Residue replacements in a minibinder against Cupin

The target is Cupin, or possibly one domain of it: MVKHIMHNNNLLAIIIKKNFDIEGIHFFTPDDFSQQLAYMHHQTGKIIEPHIHNPVPRQVHFTQEVLFVRKGMLRVDFYDEEQRYLESHILEAGDIILLASGGHGFEVLEEIEMIEVKQGPYAGEKDKTRFIGAI

The starting binder is: RLSERVGPGRAPYKARYVRGDLDVEAEIFRNGPDRFMLFFRVSTPEETDTLLVDLDEDEAEAALAEVEALFAELEAQ

Backbone model:
Amino acid sequence: MVKHIMHNNNLLAIIIKKNFDIEGIHFFTPDDFSQQLAYMHHQTGKIIEPHIHNPVPRQVHFTQEVLFVRKGMLRVDFYDEEQRYLESHILEAGDIILLASGGHGFEVLEEIEMIEVKQGPYAGEKDKTRFIGAI
Amino acid sequence: RLSERVGPGRAPYKARYVRGDLDVEAEIFRNGPDRFMLFFRVSTPEETDTLLVDLDEDEAEAALAEVEALFAELEAQ
């Protein structure tokens, strides 16, 4: 299952639940997203041709990030751009989330192991503004 | 009535009881349009049991009542 978390026609996040299993290639992200997310399921014998990526200059203004939950349980809390709480979702082992826009916070409900992929270069404390949430 | 207490601009319901080796925790929060999630966890040194239930508004109100009654009973011990 794939969930699109929407607020006022803005896509806040895309959640791929661990039970998503559709053969072929499935792209989830609009072409202009700085992180592109896809699912691929192929049978034995499928060949993906070798390739080298060309240098392509790109502009990126906002950080997008993908989290892969390997173990544990995480509650994701979504906020709008005015820092108002909206809703929450549970991520479990095997779930994947792309955080696209808006605000978000997390609470670890069970000891978590996750892998994060996000925009580089690393921006340190300039990357985000923290605020006091509803939770 | 739950939708007035939990949702946009409002905090989730949260409760936790810790006494001795027993740790009981419950959360109820909005999980989409007219959808709610109950998170309920009971922990002892030997094991932890976790329940996640996707609920409509009526089910979430019933769950809240049951959770509040449970925590009242725990505190009375």

All structures and binding effects described here are computed predictions, and none is an experimental measurement.

The first candidate combines P12->V and R30->F. Binder loop residue P12 rests against target I135, while R30, on strand 2, lies against target E87 and pairs its backbone with S88. The variant's predicted grip is looser than before. F30 keeps the arginine's contacts, but V12 finds no lasting partner, and two hydrogen bonds disappear: binder G9 to target Y85, and binder R41 to target L109. A disturbed loop may be responsible, though neither replacement is tested alone. The starting design remains the incumbent, meaning the best so far.

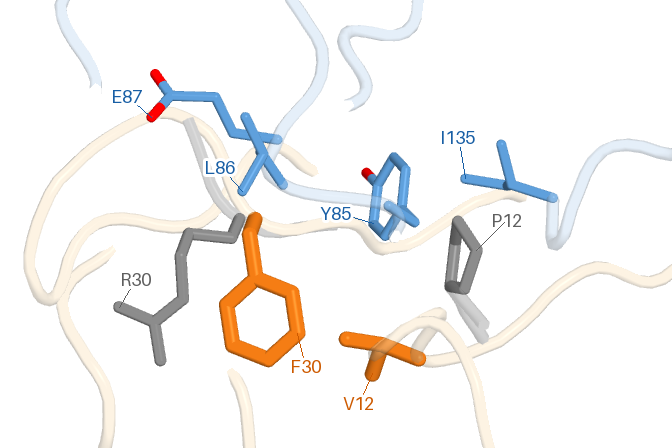
R30->F and P12->V near target Y85, E87 and I135, with old side chains gray, new ones orange and target residues blue. The close-ups each come from a single predicted structure, whose polar contacts are dashed; some don't hold up in repeat predictions, and the text doesn't count them.

The next candidate pairs E27->L with R30->K, the latter again beside target E87. Binder E27, on strand 2, forms a salt bridge with target R75 but sits near the similarly charged E107. Predicted affinity is essentially unaltered. K30 keeps the old contacts, L27 only grazes target R75 and I135, and binder K14 loses its salt bridge to target E107. Relief from repulsion may offset the lost attractions. Neither replacement is kept.

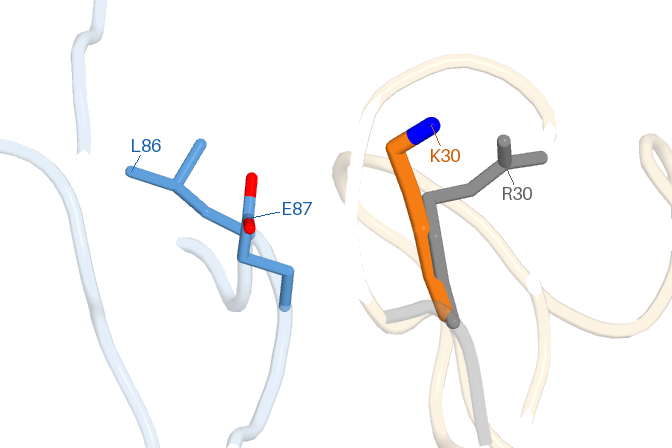
R30->K beside target L86 and E87.

R41->L replaces a strand 3 arginine that hydrogen-bonds to the backbone of target L109. The modelled outcome for target engagement is a loss. Leucine only brushes L109, and its side chain cannot donate a hydrogen bond, which probably contributes.

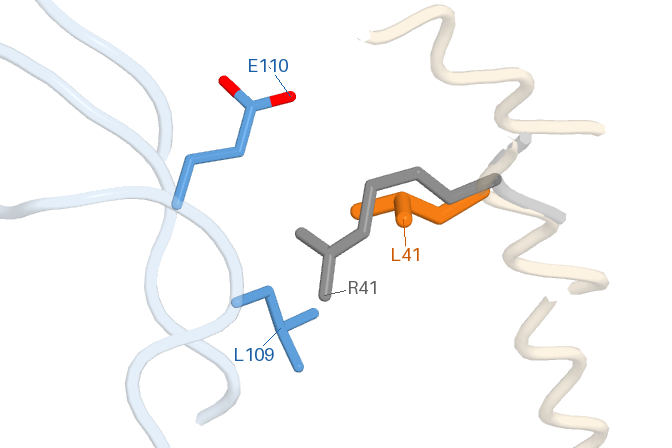
R41->L beside target L109 and E110.

N31->K and F39->Y come together. Binder N31, on strand 2, hydrogen-bonds to target H89 and the S88 backbone, and F39, on strand 3, covers target M73 and L109. This binder is predicted to underperform the incumbent. Y39 retains the ring's contacts, while K31 has a backbone hydrogen bond to H89, loses the S88 bond and approaches target K3. Binder R41 also loses its bond. Repulsion between the lysines is a plausible cause, but the tyrosine cannot be cleared.

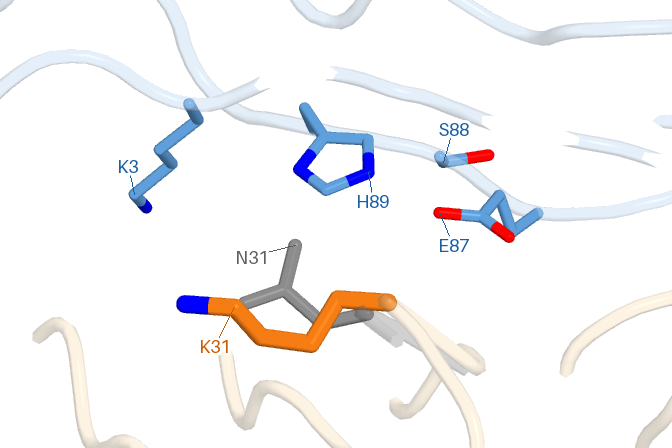
N31->K among target K3, S88 and H89.

R41->S puts a small polar residue in place of the arginine that reaches the target's L109 backbone. By prediction, this is a far poorer binder than the incumbent. No reliable bound arrangement emerges, so there are no contacts to interpret. Taken with leucine, the result suggests that this position needs both length and polarity.

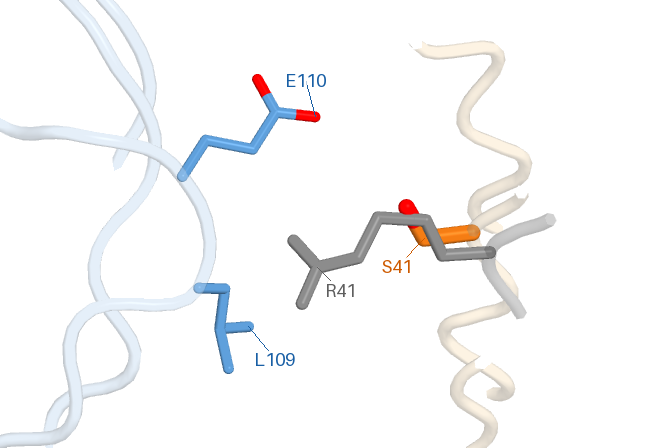
R41->S with target L109 and E110.

P12->D places an acid in the binder loop, where proline meets target I135. The computed hold on the target is weaker than before. D12 makes only glancing contact with target Y85, and the backbone bond from binder G9 to Y85 vanishes, as it did in the valine candidate. Altered loop geometry is again a likely cause.

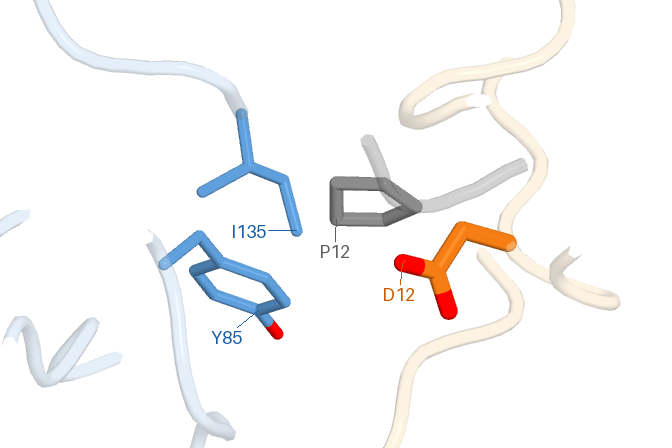
P12->D near target Y85 and I135.

E27->Q neutralizes the binder glutamate that attracts target R75 and repels target E107. Predicted affinity is improved. Q27 hydrogen-bonds to both residues. An amide can accept a bond from arginine while donating one to glutamate, which probably suits this mixed-charge patch better than an acid does. This candidate becomes the incumbent.

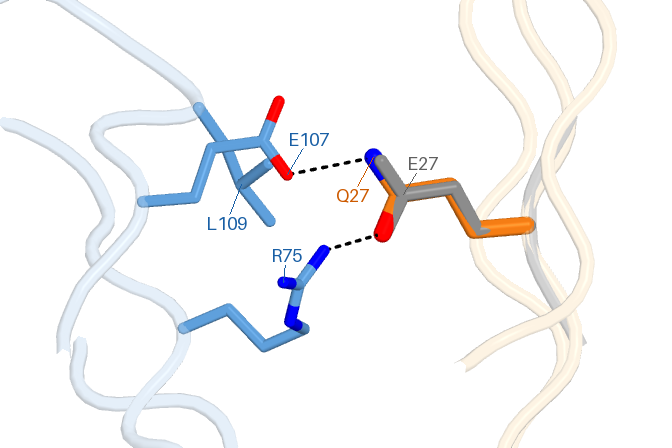
E27->Q facing target R75, E107 and L109.

F29->N removes a strand 2 ring that lies across target R75, S88 and I90. The expected effect on engagement is a loss. N29 touches S88 and bonds to its backbone, but gives up R75 and I90, and binder N31 loses its own S88 bond. The new hydrogen bond apparently cannot replace broad nonpolar coverage.

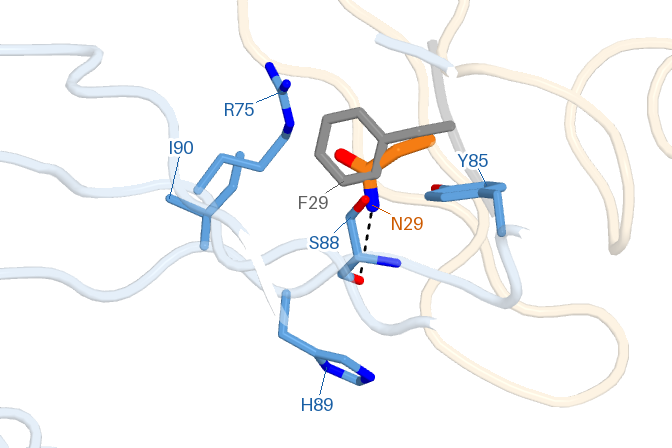
F29->N near target R75, S88 and I90.

R10->L and F29->M alter a binder loop residue that skims target Y85, along with that same ring. The resulting binder matches the incumbent in the predictions. L10 stays peripheral, near target Y85 and A134, while M29 preserves the ring's contacts. Methionine seems large and hydrophobic enough to stand in, at least in this pairing, but the incumbent stays.

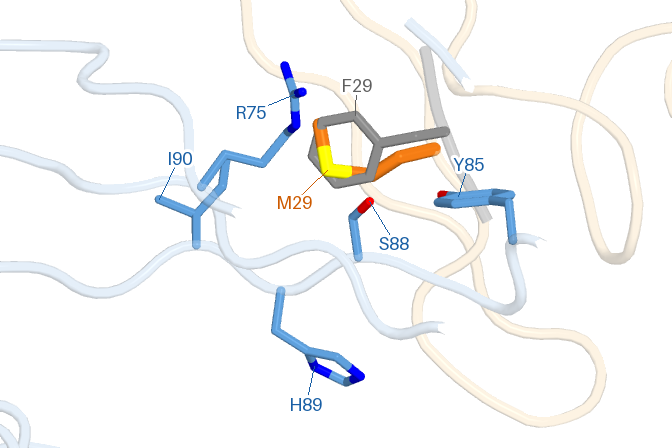
F29->M near target R75, S88 and I90.

P12->A trims the loop proline, which in the incumbent leans on target R75 and Y85. The prediction puts it on par with the incumbent. A12 settles against target I135, and binder A11 leaves target A134. The bond from binder G9 to target Y85 survives, which may be why alanine is tolerated where aspartate is not. Proline is retained.

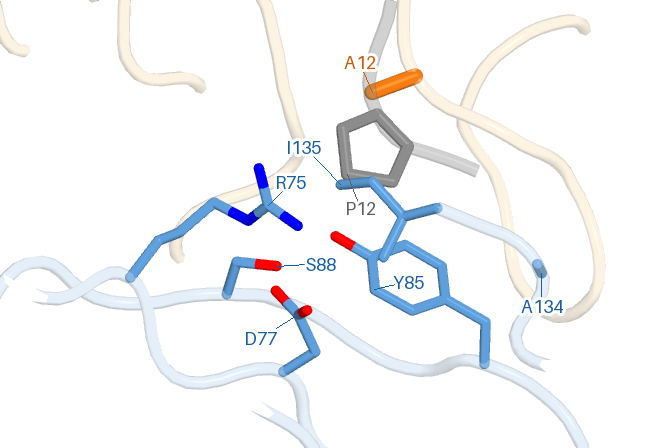
P12->A among target R75, Y85, A134 and I135.

T50->K changes a strand 4 residue that contacts target M73 and hydrogen-bonds to target E110. The modelled grip is about as tight as before. K50 keeps the M73 contact and forms a salt bridge with E110, while binder R41 loses its bond to target L109. Gain and loss may cancel, and the replacement is not carried forward.

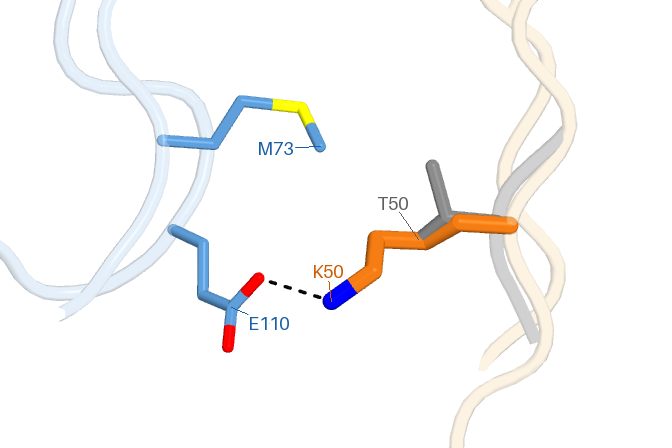
T50->K beside target M73 and E110.

G7->I and P12->Y both add bulk to the binder loop, where G7 grazes target Y85 and L86, and P12 meets target R75 and Y85. Computed affinity is roughly unchanged. I7 has no stable target contact, while Y12 lies against target A134 and I135 and bonds to the A134 backbone. Binder A11 and K14 lose their contacts with those same residues, so this looks like an even trade. The incumbent stands.

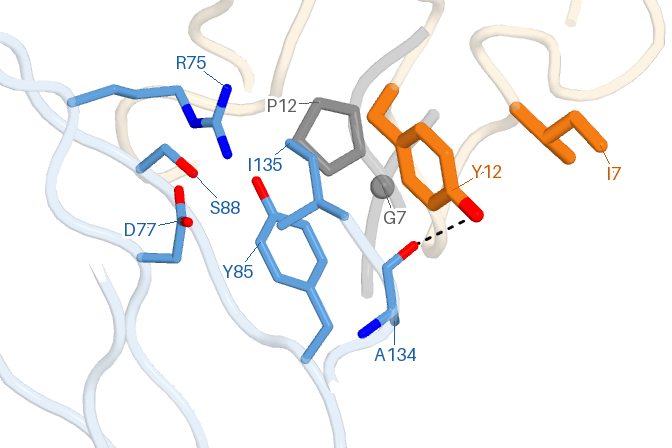
P12->Y and G7->I near target R75, Y85, A134 and I135.

Q27->V swaps the binder amide linking target R75 and E107 for a short hydrophobic side chain. The predicted result is a loss of engagement. V27 makes neither hydrogen bond and only brushes target I135, presumably leaving the charged pair less well satisfied.

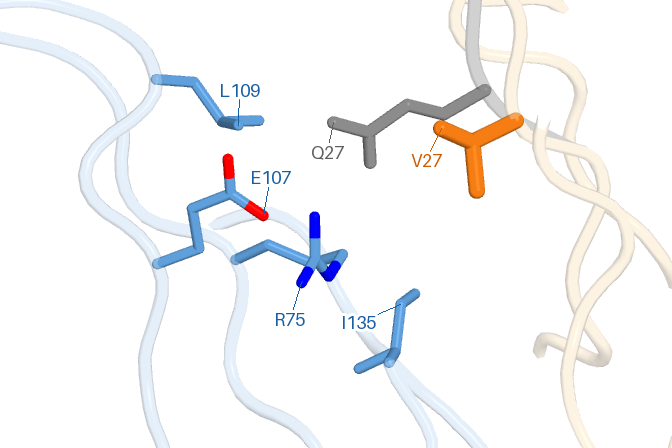
Q27->V near target R75, E107 and I135.

Q27->D replaces the same link to target R75 and E107 with a short acid. This binder is predicted to fall far below the incumbent. D27 forms a salt bridge with R75 but has no bond to E107. The likely explanation is that aspartate has less reach than glutamine and no hydrogen to donate, so it serves only half the pair.

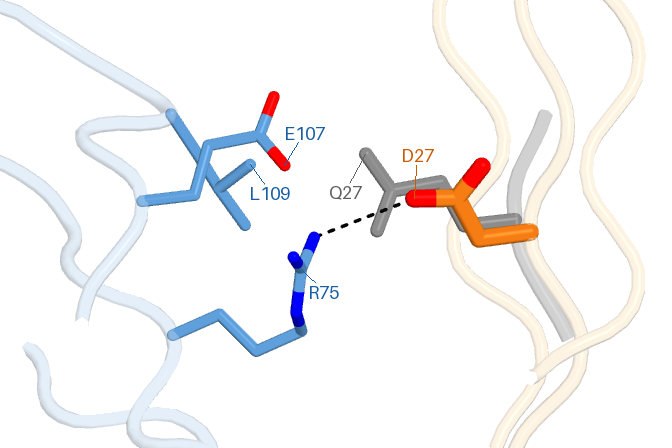
Q27->D facing target R75, E107 and L109.

K14->R arrives with F29->A. Binder K14, on strand 1, forms a salt bridge with target E107, touches I135 and lies near R75, while F29 covers target R75, S88 and I90. The pair is expected to bind far more poorly than the incumbent. R14 keeps the salt bridge but not the I135 contact, A29 scarcely reaches the target, and binder N31 loses its hydrogen bonds. The missing ring is the likelier cause, though the arginine's share is unknown.

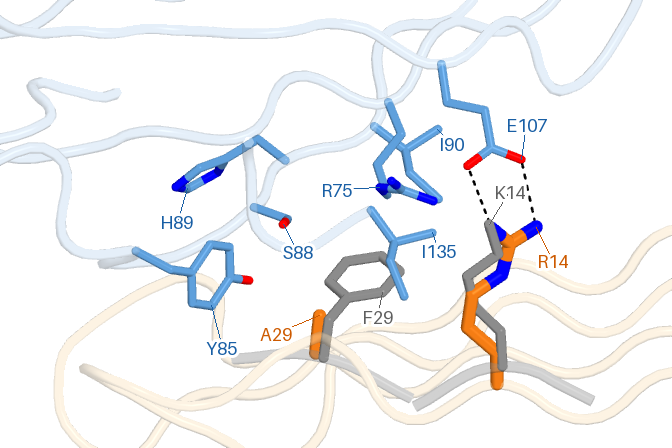
K14->R and F29->A among target R75, S88, I90, E107 and I135.

R10->V and R30->M remove two binder arginines, one skimming target Y85 from the loop and the other lying along target E87 with its backbone paired to S88. The predicted grip is tighter than before. Both new residues keep the old contacts, and binder G32 gains a backbone hydrogen bond to target E87. Strand 2 may sit better, but the contacts explain little else, and neither replacement can take sole credit. Both enter the incumbent.

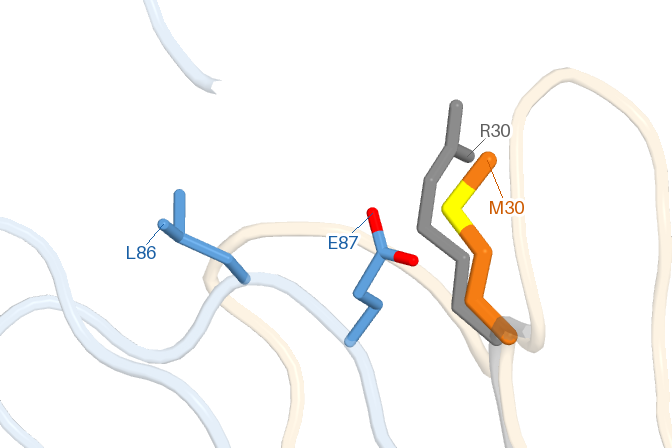
R30->M beside target L86 and E87.

F29->Q puts an amide where the binder's ring spans target R75, S88 and I90. Predicted affinity is severely compromised. Q29 touches the same residues, so the contacts alone do not explain the drop. Since the similarly sized methionine appears tolerated, the cost probably comes from shielding a polar group from water without giving it a partner.

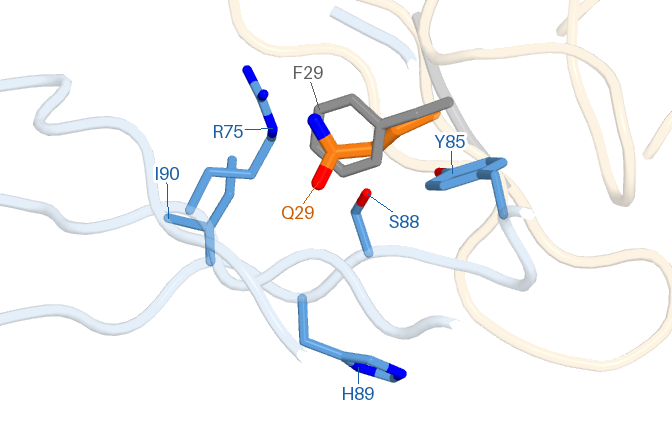
F29->Q near target R75, S88 and I90.

The best design overall carries R10->V, E27->Q and R30->M. It has a confidently modelled interface and is predicted to bind far better than the start.

Its sequence is: RLSERVGPGVAPYKARYVRGDLDVEAQIFMNGPDRFMLFFRVSTPEETDTLLVDLDEDEAEAALAEVEALFAELEAQ

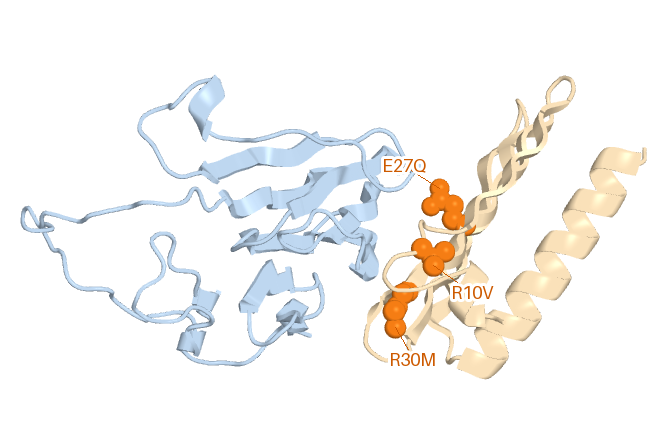
The whole final complex, with the target pale blue, the binder pale orange and the side chains changed by R10->V, E27->Q and R30->M as orange spheres.

For this target, the predictions favor a binder whose strand 2 runs along target E87 to I90, held by backbone pairing at binder position 30 and by hydrogen bonds from N31 and G32. Binder position 27 does best with glutamine, which serves both target R75 and E107. Position 29 needs a large hydrophobic side chain, phenylalanine or perhaps methionine, and position 41 prefers arginine reaching the target's L109 backbone. Valine at 10 and methionine at 30 are favored as a pair. Binder F39, T50 and L52 cover the patch around target M73, although their importance is less well tested.

There is latitude for lysine at binder position 50, and at position 12 apparently so long as G9 stays bonded to target Y85. The predictions argue against small or polar residues at 29, acids or valine at 27, leucine or serine at 41, aspartate at 12 and, less certainly, a positive charge at 31 beside target K3.